# A nanobody against a bacterial toxin

The target is a bacterial toxin: MEYFDWNEIKNSKLKREREIGFEQAVEAITSDNLIKVEKNPSKKYPNQHIYIININNYCYLVPFVKDDNKVFLKTIIPSRKATKKYIKNL

The starting nanobody, numbered sequentially rather than by an antibody scheme: DVQLVESGGGLVQPGGSLRLSCAASGRTTDDLKMGWFRQAPGKEREFIGAIIVYVDTTYYALSEKGRFTISRDNSKNTLYLQMNSLRPEDTAVYYCAAQPLGSSGKYRGYHYWGQGTLVTVSS

Predicted starting complex, target first:
Amino acid sequence: MEYFDWNEIKNSKLKREREIGFEQAVEAITSDNLIKVEKNPSKKYPNQHIYIININNYCYLVPFVKDDNKVFLKTIIPSRKATKKYIKNL
Amino acid sequence: DVQLVESGGGLVQPGGSLRLSCAASGRTTDDLKMGWFRQAPGKEREFIGAIIVYVDTTYYALSEKGRFTISRDNSKNTLYLQMNSLRPEDTAVYYCAAQPLGSSGKYRGYHYWGQGTLVTVSS
């Protein structure tokens, strides 16, 4: 069975600083607010992928790694570029 | 545009197993989120689980307790639902559905649906 996981200290920091945590990211990933999945273009993270999600009409990038039946979410990054690309003209 | 056709439904005894298939045609599945739903008589349609095809990531409804497994045959564009330890309350019409993502996702949500396949669990 596949499931989502994350670092709880990171999640607490995200909620405190941005009022958005991994629970909301999972809700978006598992609903019609998942926009796209792509490979991380950074050479620093060659085996990492990114969920692009919509939360309250704004796009976020959620880098993750997958190992067997586990998806580990790394962080949540607001993206003005993705928002301009996907929210206004889709 | 994608067409979805479910098969494999039928009559099965309690405790038994059944594997449903969903054949996808008309396009490749790489940019799809594909899911299984069911609807019992007189009840609302219920989400079972889905797969995000590009990254081969599956997830299941919280109410699902590990009796059902989603898998895929990439070479045949076929999604499967393996159902084990079946109970009479699993009796329902089972649906396969697809949500396009990215550039091809102009139809938000599960836009494509199959016709359904009936599963009856009874002595």
């Amino acid at each position: 069975m596949e499931y989502f996981d994350w670092n709880e200290i990171k999640n607490s920091k995200l909620k405190r600083e941005r009022e958005i945590g991994f629970e909301q990211a999972v809700e978006a990933i598992t609903s019609d607010n998942l926009i796209k999945v792509e490979k991380n273009p950074s050479k620093k993270y060659p085996n990492q992928h990114i969920y692009i999600i919509n939360i309250n009409n704004y796009c976020y990038l959620v880098p993750f790694v997958k190992d067997d039946n586990k998806v580990f979410l790394k962080t949540i990054i607001p993206s003005r570029k993705a928002t301009k690309k996907y929210i206004k003209n889709l | 545009d994608v067409q979805l056709v479910e098969s494999g439904g039928g009559l099965v005894q309690p405790g038994g197993s059944l594997r449903l298939s969903c054949a996808a045609s008309g396009r490749t599945t790489d940019d799809l989120k594909m899911g299984w739903f069911r609807q019992a008589p007189g009840k609302e349609r219920e989400f079972i689980g889905a797969i995000i095809v590009y990254v081969d990531t599956t997830y299941y409804a919280l109410s699902e307790k590990g009796r059902f497994t989603i898998s895929r045959d990439n070479s045949k564009n076929t999604l499967y639902l393996q159902m084990n330890s079946l109970r009479p309350e699993d009796t329902a019409v089972y649906y396969c559905a697809a949500q396009p993502l990215g550039s091809s996702g102009k139809y938000r949500g599960y836009h494509y649906w199959g016709q359904g396949t009936l599963v009856t669990v009874s002595s």

All structures and binding changes here are computed predictions, not measurements.

## CDR contacts around target residues 29 to 38

After Gly102Asp/Gly109Tyr, the predicted affinity is lower than that of the starting design, which remains the current lead. In the binder's CDR3, Gly102 makes a backbone-to-backbone hydrogen bond with target Ile35, while Gly109 grazes target Asp32. The candidate cannot be placed reliably on the target, so its contacts are unknown. A side chain at 102 may hinder the close approach of the backbones, but either substitution could be responsible.

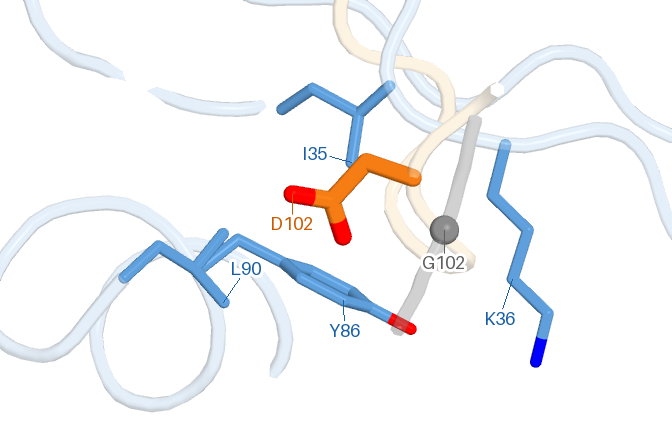
Gly102Asp is overlaid on the earlier pose near target Ile35, Lys36, Tyr86 and Leu90, with the old residue gray, the new one orange and the target's residues blue. Throughout, dashed lines are the polar contacts of just the one model drawn; the description keeps to bonds found in a majority of the models.

Incorporating Ile52Glu/Tyr54Phe is predicted to reduce affinity, and the pair is dropped. In CDR2, Ile52 rests against target Leu34, and Tyr54 against target Val37 and Glu38. No dependable arrangement emerges for the candidate. Burying a carboxylate beside leucine is plausibly costly, although that effect cannot be separated from the loss of the tyrosine hydroxyl.

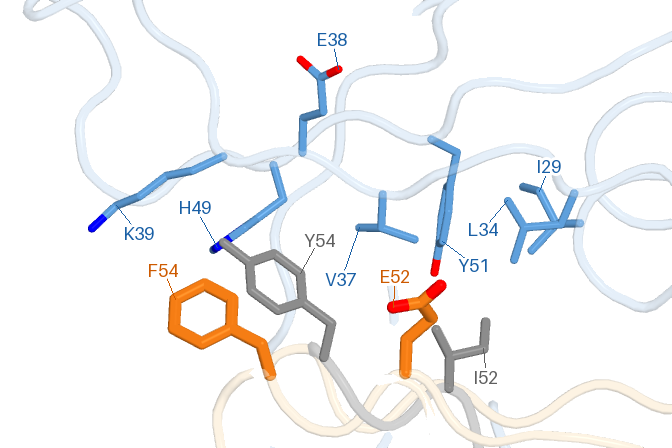
Ile52Glu/Tyr54Phe is shown with target residues including Leu34, Val37 and Glu38.

The Lys33Leu candidate is modelled to bind less strongly than the current lead, so Lys33 stays. This CDR1 lysine donates hydrogen bonds to the backbone of target Ile29 and Ser31. A leucine side chain has no donor, which may be why the candidate's placement becomes uncertain.

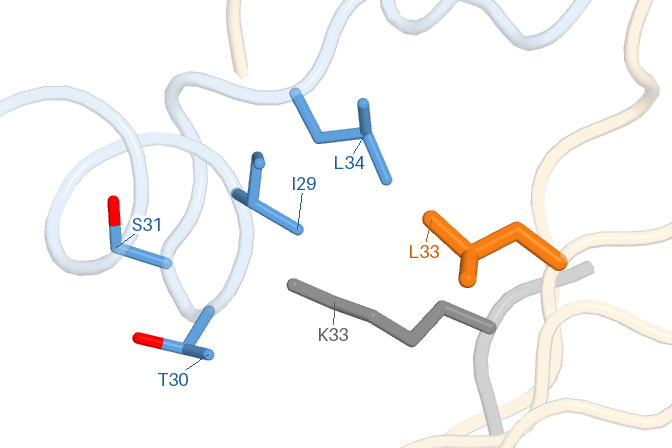
Lys33Leu is shown beside target Ile29, Thr30, Ser31 and Leu34.

## The CDR3 loop and binder Tyr59

Ser104Glu in the binder is expected to raise affinity, and this candidate becomes the current lead. Ser104 in CDR3 has no consistent partner, whereas the longer glutamate just reaches target Tyr86. So light a contact hardly explains the gain, though attraction to nearby target Lys88 may contribute.

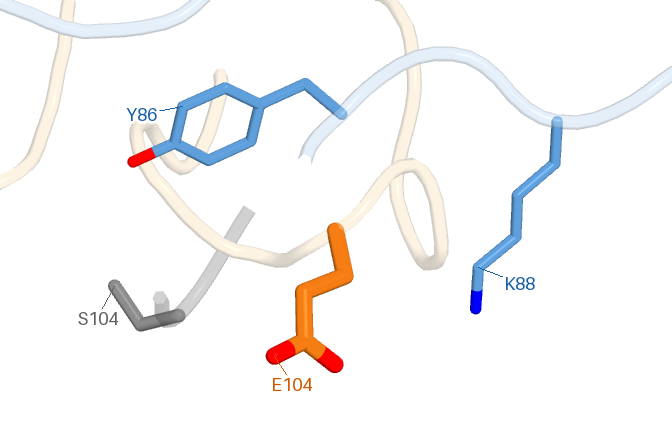
Ser104Glu is shown near target Tyr86 and Lys88, with the earlier binder overlaid on the new pose.

Following Gly102Arg, the binder is predicted to bind far more weakly, and Gly102 is retained. The glycine's backbone bonds to that of target Ile35, but the arginine candidate finds no convincing position. Candidates with either charge here have now lost ground, suggesting a need for glycine's small size or backbone flexibility.

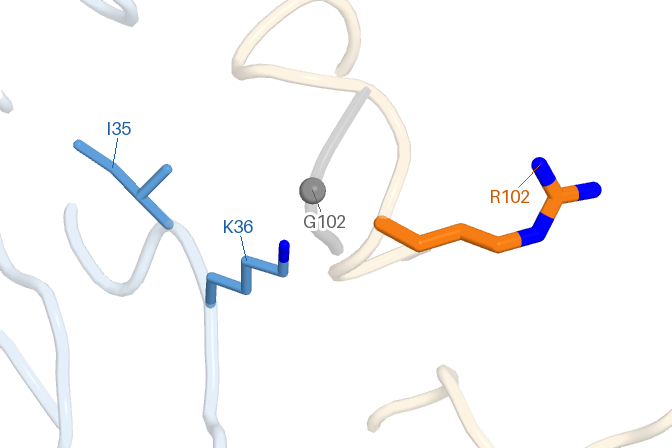
Gly102Arg is shown beside target Ile35 and Lys36.

Computed binding for Tyr59Val seems far weaker than for the current lead, so the tyrosine stays. This CDR2 residue lies against target Thr30, and with valine the complex is poorly defined. A short, branched side chain probably cannot cover the surface that the aromatic ring reaches.

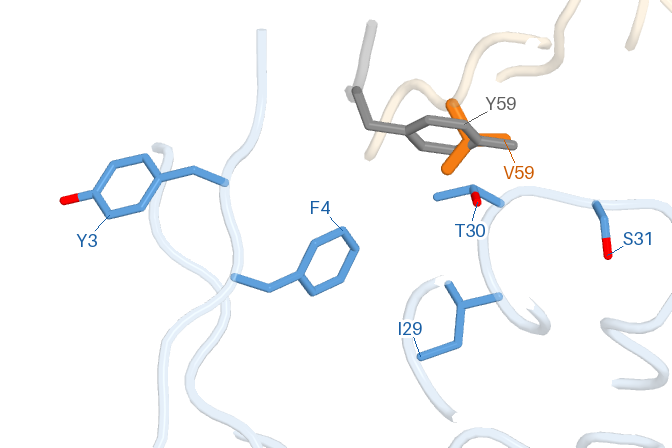
Tyr59Val is shown with target residues including Phe4, Ile29 and Thr30.

After Pro100Arg/Gly105Val, the predicted affinity is higher, and both substitutions join Glu104 in the current lead. Neither proline nor arginine at 100 engages the target consistently, nor does Gly105. Val105, however, nestles against target Ile35, Asn54 and Ile87 and makes a backbone-to-backbone hydrogen bond with target Tyr86.

Nearby, binder Glu104 gains a salt bridge with target Lys88 and binder Arg108 settles against target Asp32, while binder Lys33 loses its bond to target Ile29. Valine filling a largely hydrophobic patch is an attractive explanation, but removing proline may also reshape the loop, so the credit belongs to the pair.

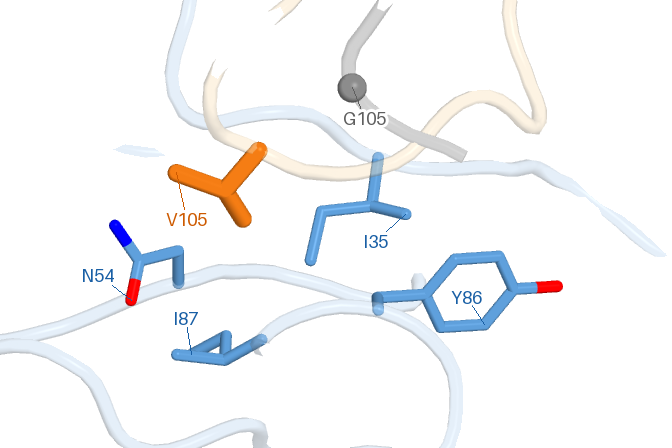
Gly105Val is shown with target Ile35, Asn54, Tyr86 and Ile87.

## Binder positions 57 and 59, and the CDR3 side chains

Incorporating Thr57Leu/Glu104Asp is predicted to reduce affinity, and neither is kept. Thr57 in CDR2 only brushes target Tyr51, Lys66 and Val71, while leucine makes fuller contact with target Tyr3, Phe4, Lys66 and Val71. Aspartate at 104, one methylene shorter than glutamate, loses the salt bridge to target Lys88. Binder Val55 also parts from target Val37, and binder Val105 from target Asn54. The added packing apparently fails to repay these losses.

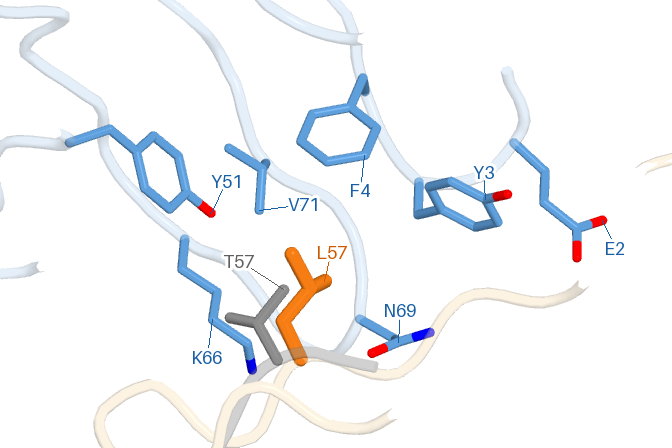
Thr57Leu is shown with target residues including Tyr3, Phe4, Lys66 and Val71.

The Gly109Lys candidate is modelled to bind less strongly than the current lead and is set aside. Like glycine, the lysine merely skims target Asp32, forming no salt bridge despite the opposite charges. Binder Val55 gains a backbone hydrogen bond to target Lys66 and binder Arg108 meets target Ile35, while binder Val105 loses target Asn54. These mixed changes do not clearly explain the decline.

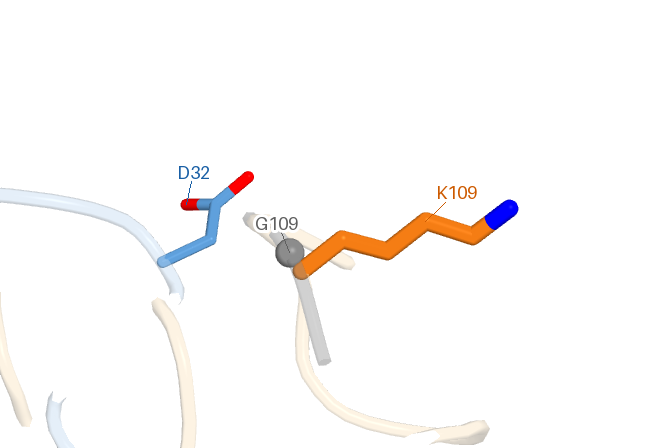
Gly109Lys is shown beside target Asp32.

Thr57Glu in the binder is expected to lower affinity sharply, so Thr57 remains. The threonine sits lightly against target Tyr51, Lys66 and Val71, and the glutamate candidate has no trustworthy placement. Although a lysine is close, these partly hydrophobic surroundings may accommodate a longer, charged side chain poorly.

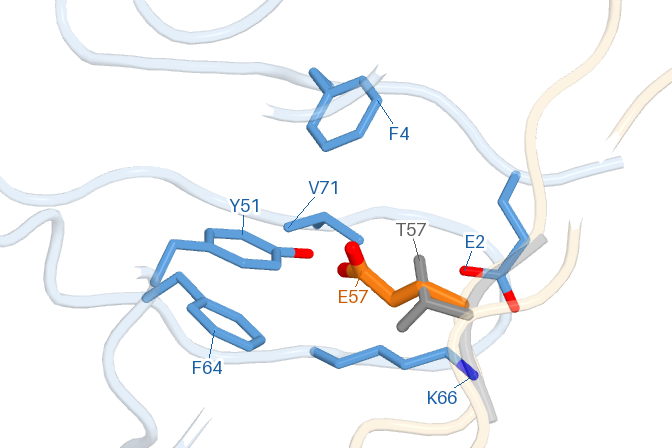
Thr57Glu is overlaid on the earlier pose near target residues including Glu2, Tyr51, Lys66 and Val71.

Following Tyr59Ala/Arg108Lys, predicted binding is far weaker, and the current lead stands. Binder Tyr59 covers target Thr30, while binder Arg108 lies along target Asp32 and Asn33 and hydrogen bonds to the latter. The candidate's contacts cannot be assigned. Losing the ring could suffice, as Tyr59Val suggests, so the cost of lysine at 108 is unknown.

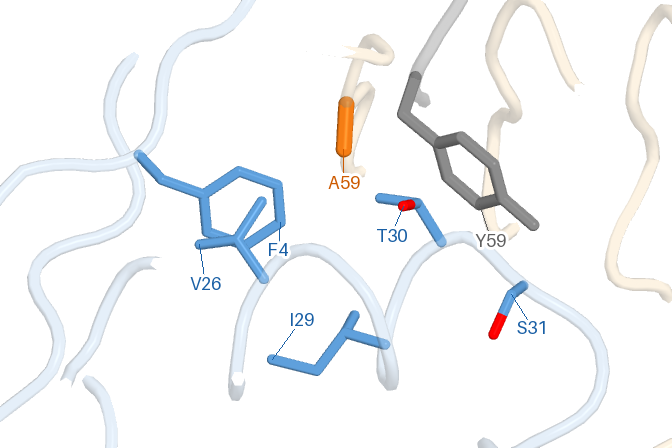
Tyr59Ala is shown with target residues including Phe4, Ile29 and Thr30.

Computed binding for Val105Ile/Gly109Tyr seems far weaker than for the current lead, and both are discarded. Val105 fits against target Ile35, Asn54 and Ile87, and Gly109 only grazes target Asp32; the bulkier pair yields no reliable complex. Isoleucine may overfill the patch, but every candidate with a side chain at 109 has fared worse, so tyrosine is also suspect.

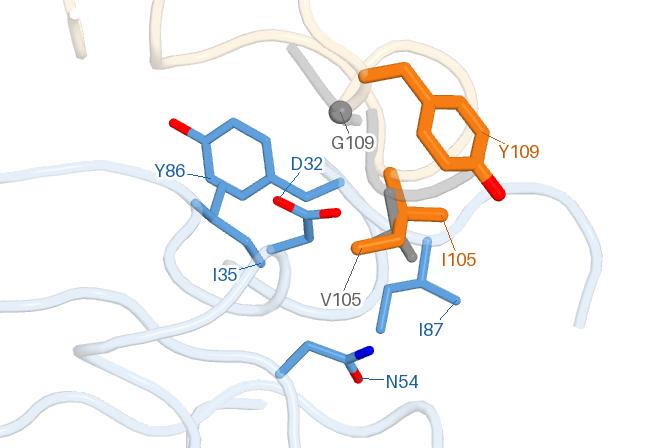
Val105Ile/Gly109Tyr is shown with target Asp32, Ile35, Asn54, Tyr86 and Ile87.

After Ser103Leu, the predicted affinity is higher, and the substitution enters the current lead. Serine and leucine alike make only glancing contact with target Ile35 and Tyr86, so local packing does not explain the gain. A hydrogen bond appears between binder Gln99 and target Asp32, hinting at an indirect effect on how CDR3 sits.

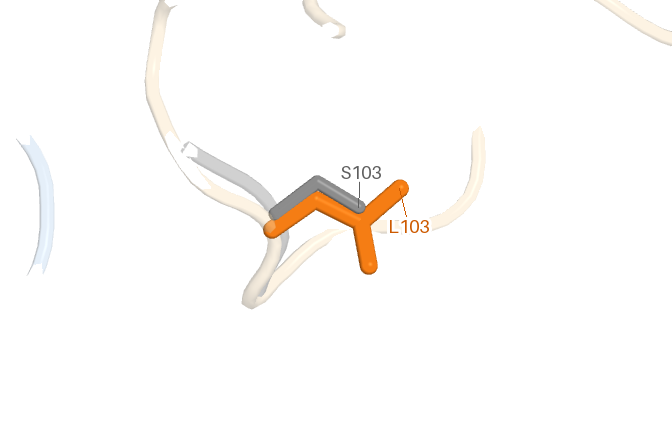
Ser103Leu is shown with no target residue close enough to be drawn.

## Around binder Val55 and Lys33

Incorporating Val55Tyr/Tyr59Gly is predicted to reduce affinity greatly, and the pair is not kept. Val55 in CDR2 sits among target Val37, His49 and Phe64, and Tyr59 against target Thr30. The candidate's binding geometry is unresolved. Tyrosine may crowd the valine's site, but removing the ring at 59 could explain the loss by itself.

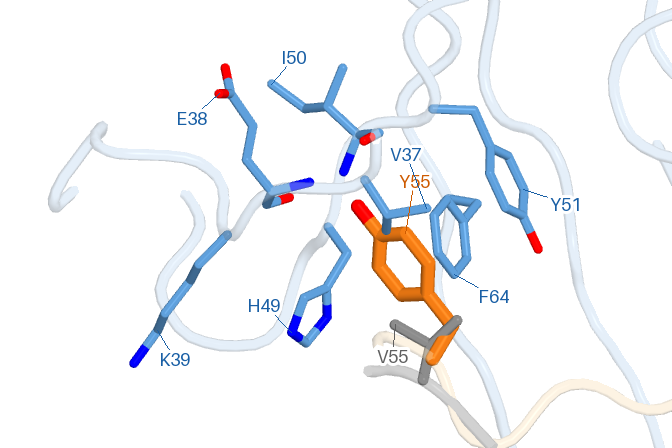
Val55Tyr is overlaid on the earlier pose near target residues including Val37, His49 and Phe64.

The Val55Ile/Leu101Gly candidate is modelled to bind far less strongly than the current lead and is also dropped. It adds bulk where Val55 meets target Val37, His49 and Phe64, and removes the CDR3 side chain that leans on target Ile35. No credible placement results. Crowding, lost hydrophobic contact or a floppier loop could each contribute.

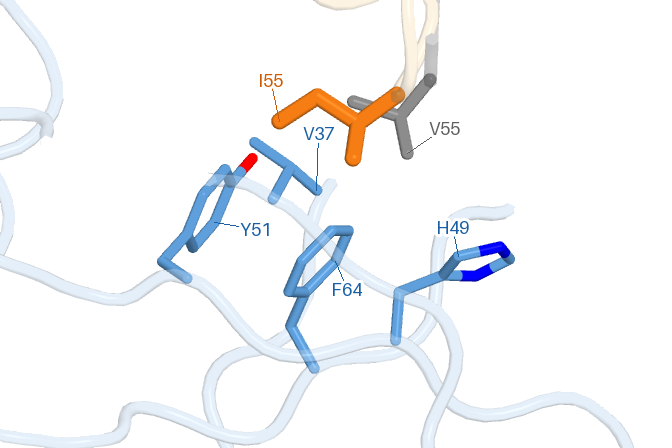
Val55Ile is overlaid on the earlier pose near target Val37, His49, Tyr51 and Phe64.

Lys33Arg in the binder is expected to leave affinity about the same, and the current lead keeps lysine. Lys33 now bonds to the backbone of target Ser31 and forms a salt bridge with target Asp32. Arginine keeps the first and trades the second for a bond to the backbone of target Ile29 and contact with target Leu34. Binder Leu101 also reaches Leu34, while binder Gln99 loses its bond to Asp32. Gains and losses appear to cancel.

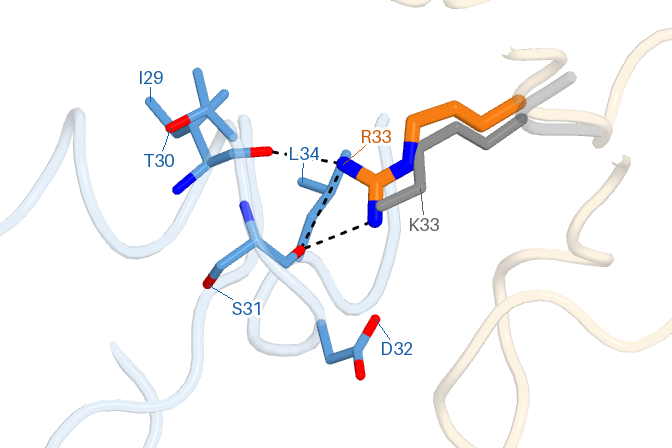
Lys33Arg is shown with target Ile29, Thr30, Ser31, Asp32 and Leu34.

## The interface as a whole

The best design carries Pro100Arg/Ser103Leu/Ser104Glu/Gly105Val. It is predicted to bind far more strongly than the starting nanobody, with moderate confidence in the modelled interface.

Its sequence is: DVQLVESGGGLVQPGGSLRLSCAASGRTTDDLKMGWFRQAPGKEREFIGAIIVYVDTTYYALSEKGRFTISRDNSKNTLYLQMNSLRPEDTAVYYCAAQRLGLEVKYRGYHYWGQGTLVTVSS

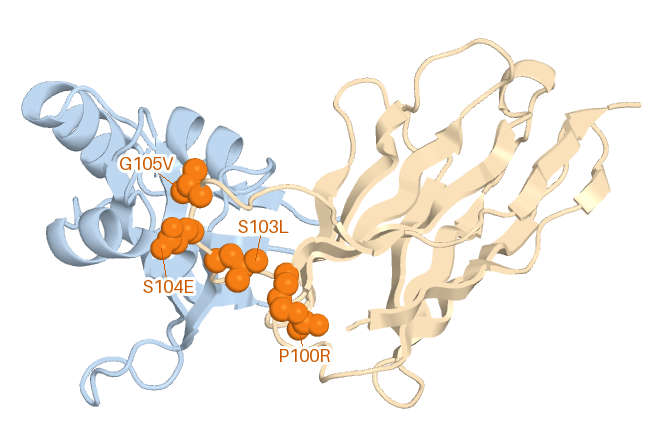
The final complex is shown with the target pale blue, the binder pale orange and the side chains that differ from the start as orange spheres.

In CDR3, the predictions favor backbone pairing supported by hydrophobic contact. Binder Gly102 and Val105 bond to the backbones of target Ile35 and Tyr86, respectively, while binder Leu101 and Val105 both rest on Ile35. Valine's benefit is seen only together with Arg100. The predictions also favor leucine at 103 and glutamate at 104, the latter lying against target Tyr86 and Lys88, although its salt bridge is absent from the final model.

Along target Ser31 to Asn33, the favored partners are hydrogen-bonding side chains: lysine or arginine at binder position 33, accompanied by Gln99 and Arg108. In CDR2, the predictions favor keeping Tyr59 against target Thr30, and the largely nonpolar Ile52, Tyr54 and Val55 over target Leu34, Val37, His49 and Phe64, though evidence for those three comes only from paired substitutions.

The clearest changes to avoid are shrinking Tyr59, removing the donor at 33, placing glutamate at 57, and putting large side chains at Gly102 or Gly109. As positions 57 and 109 illustrate, an opposite charge nearby on the target is not enough to make a charged substitution improve predicted binding.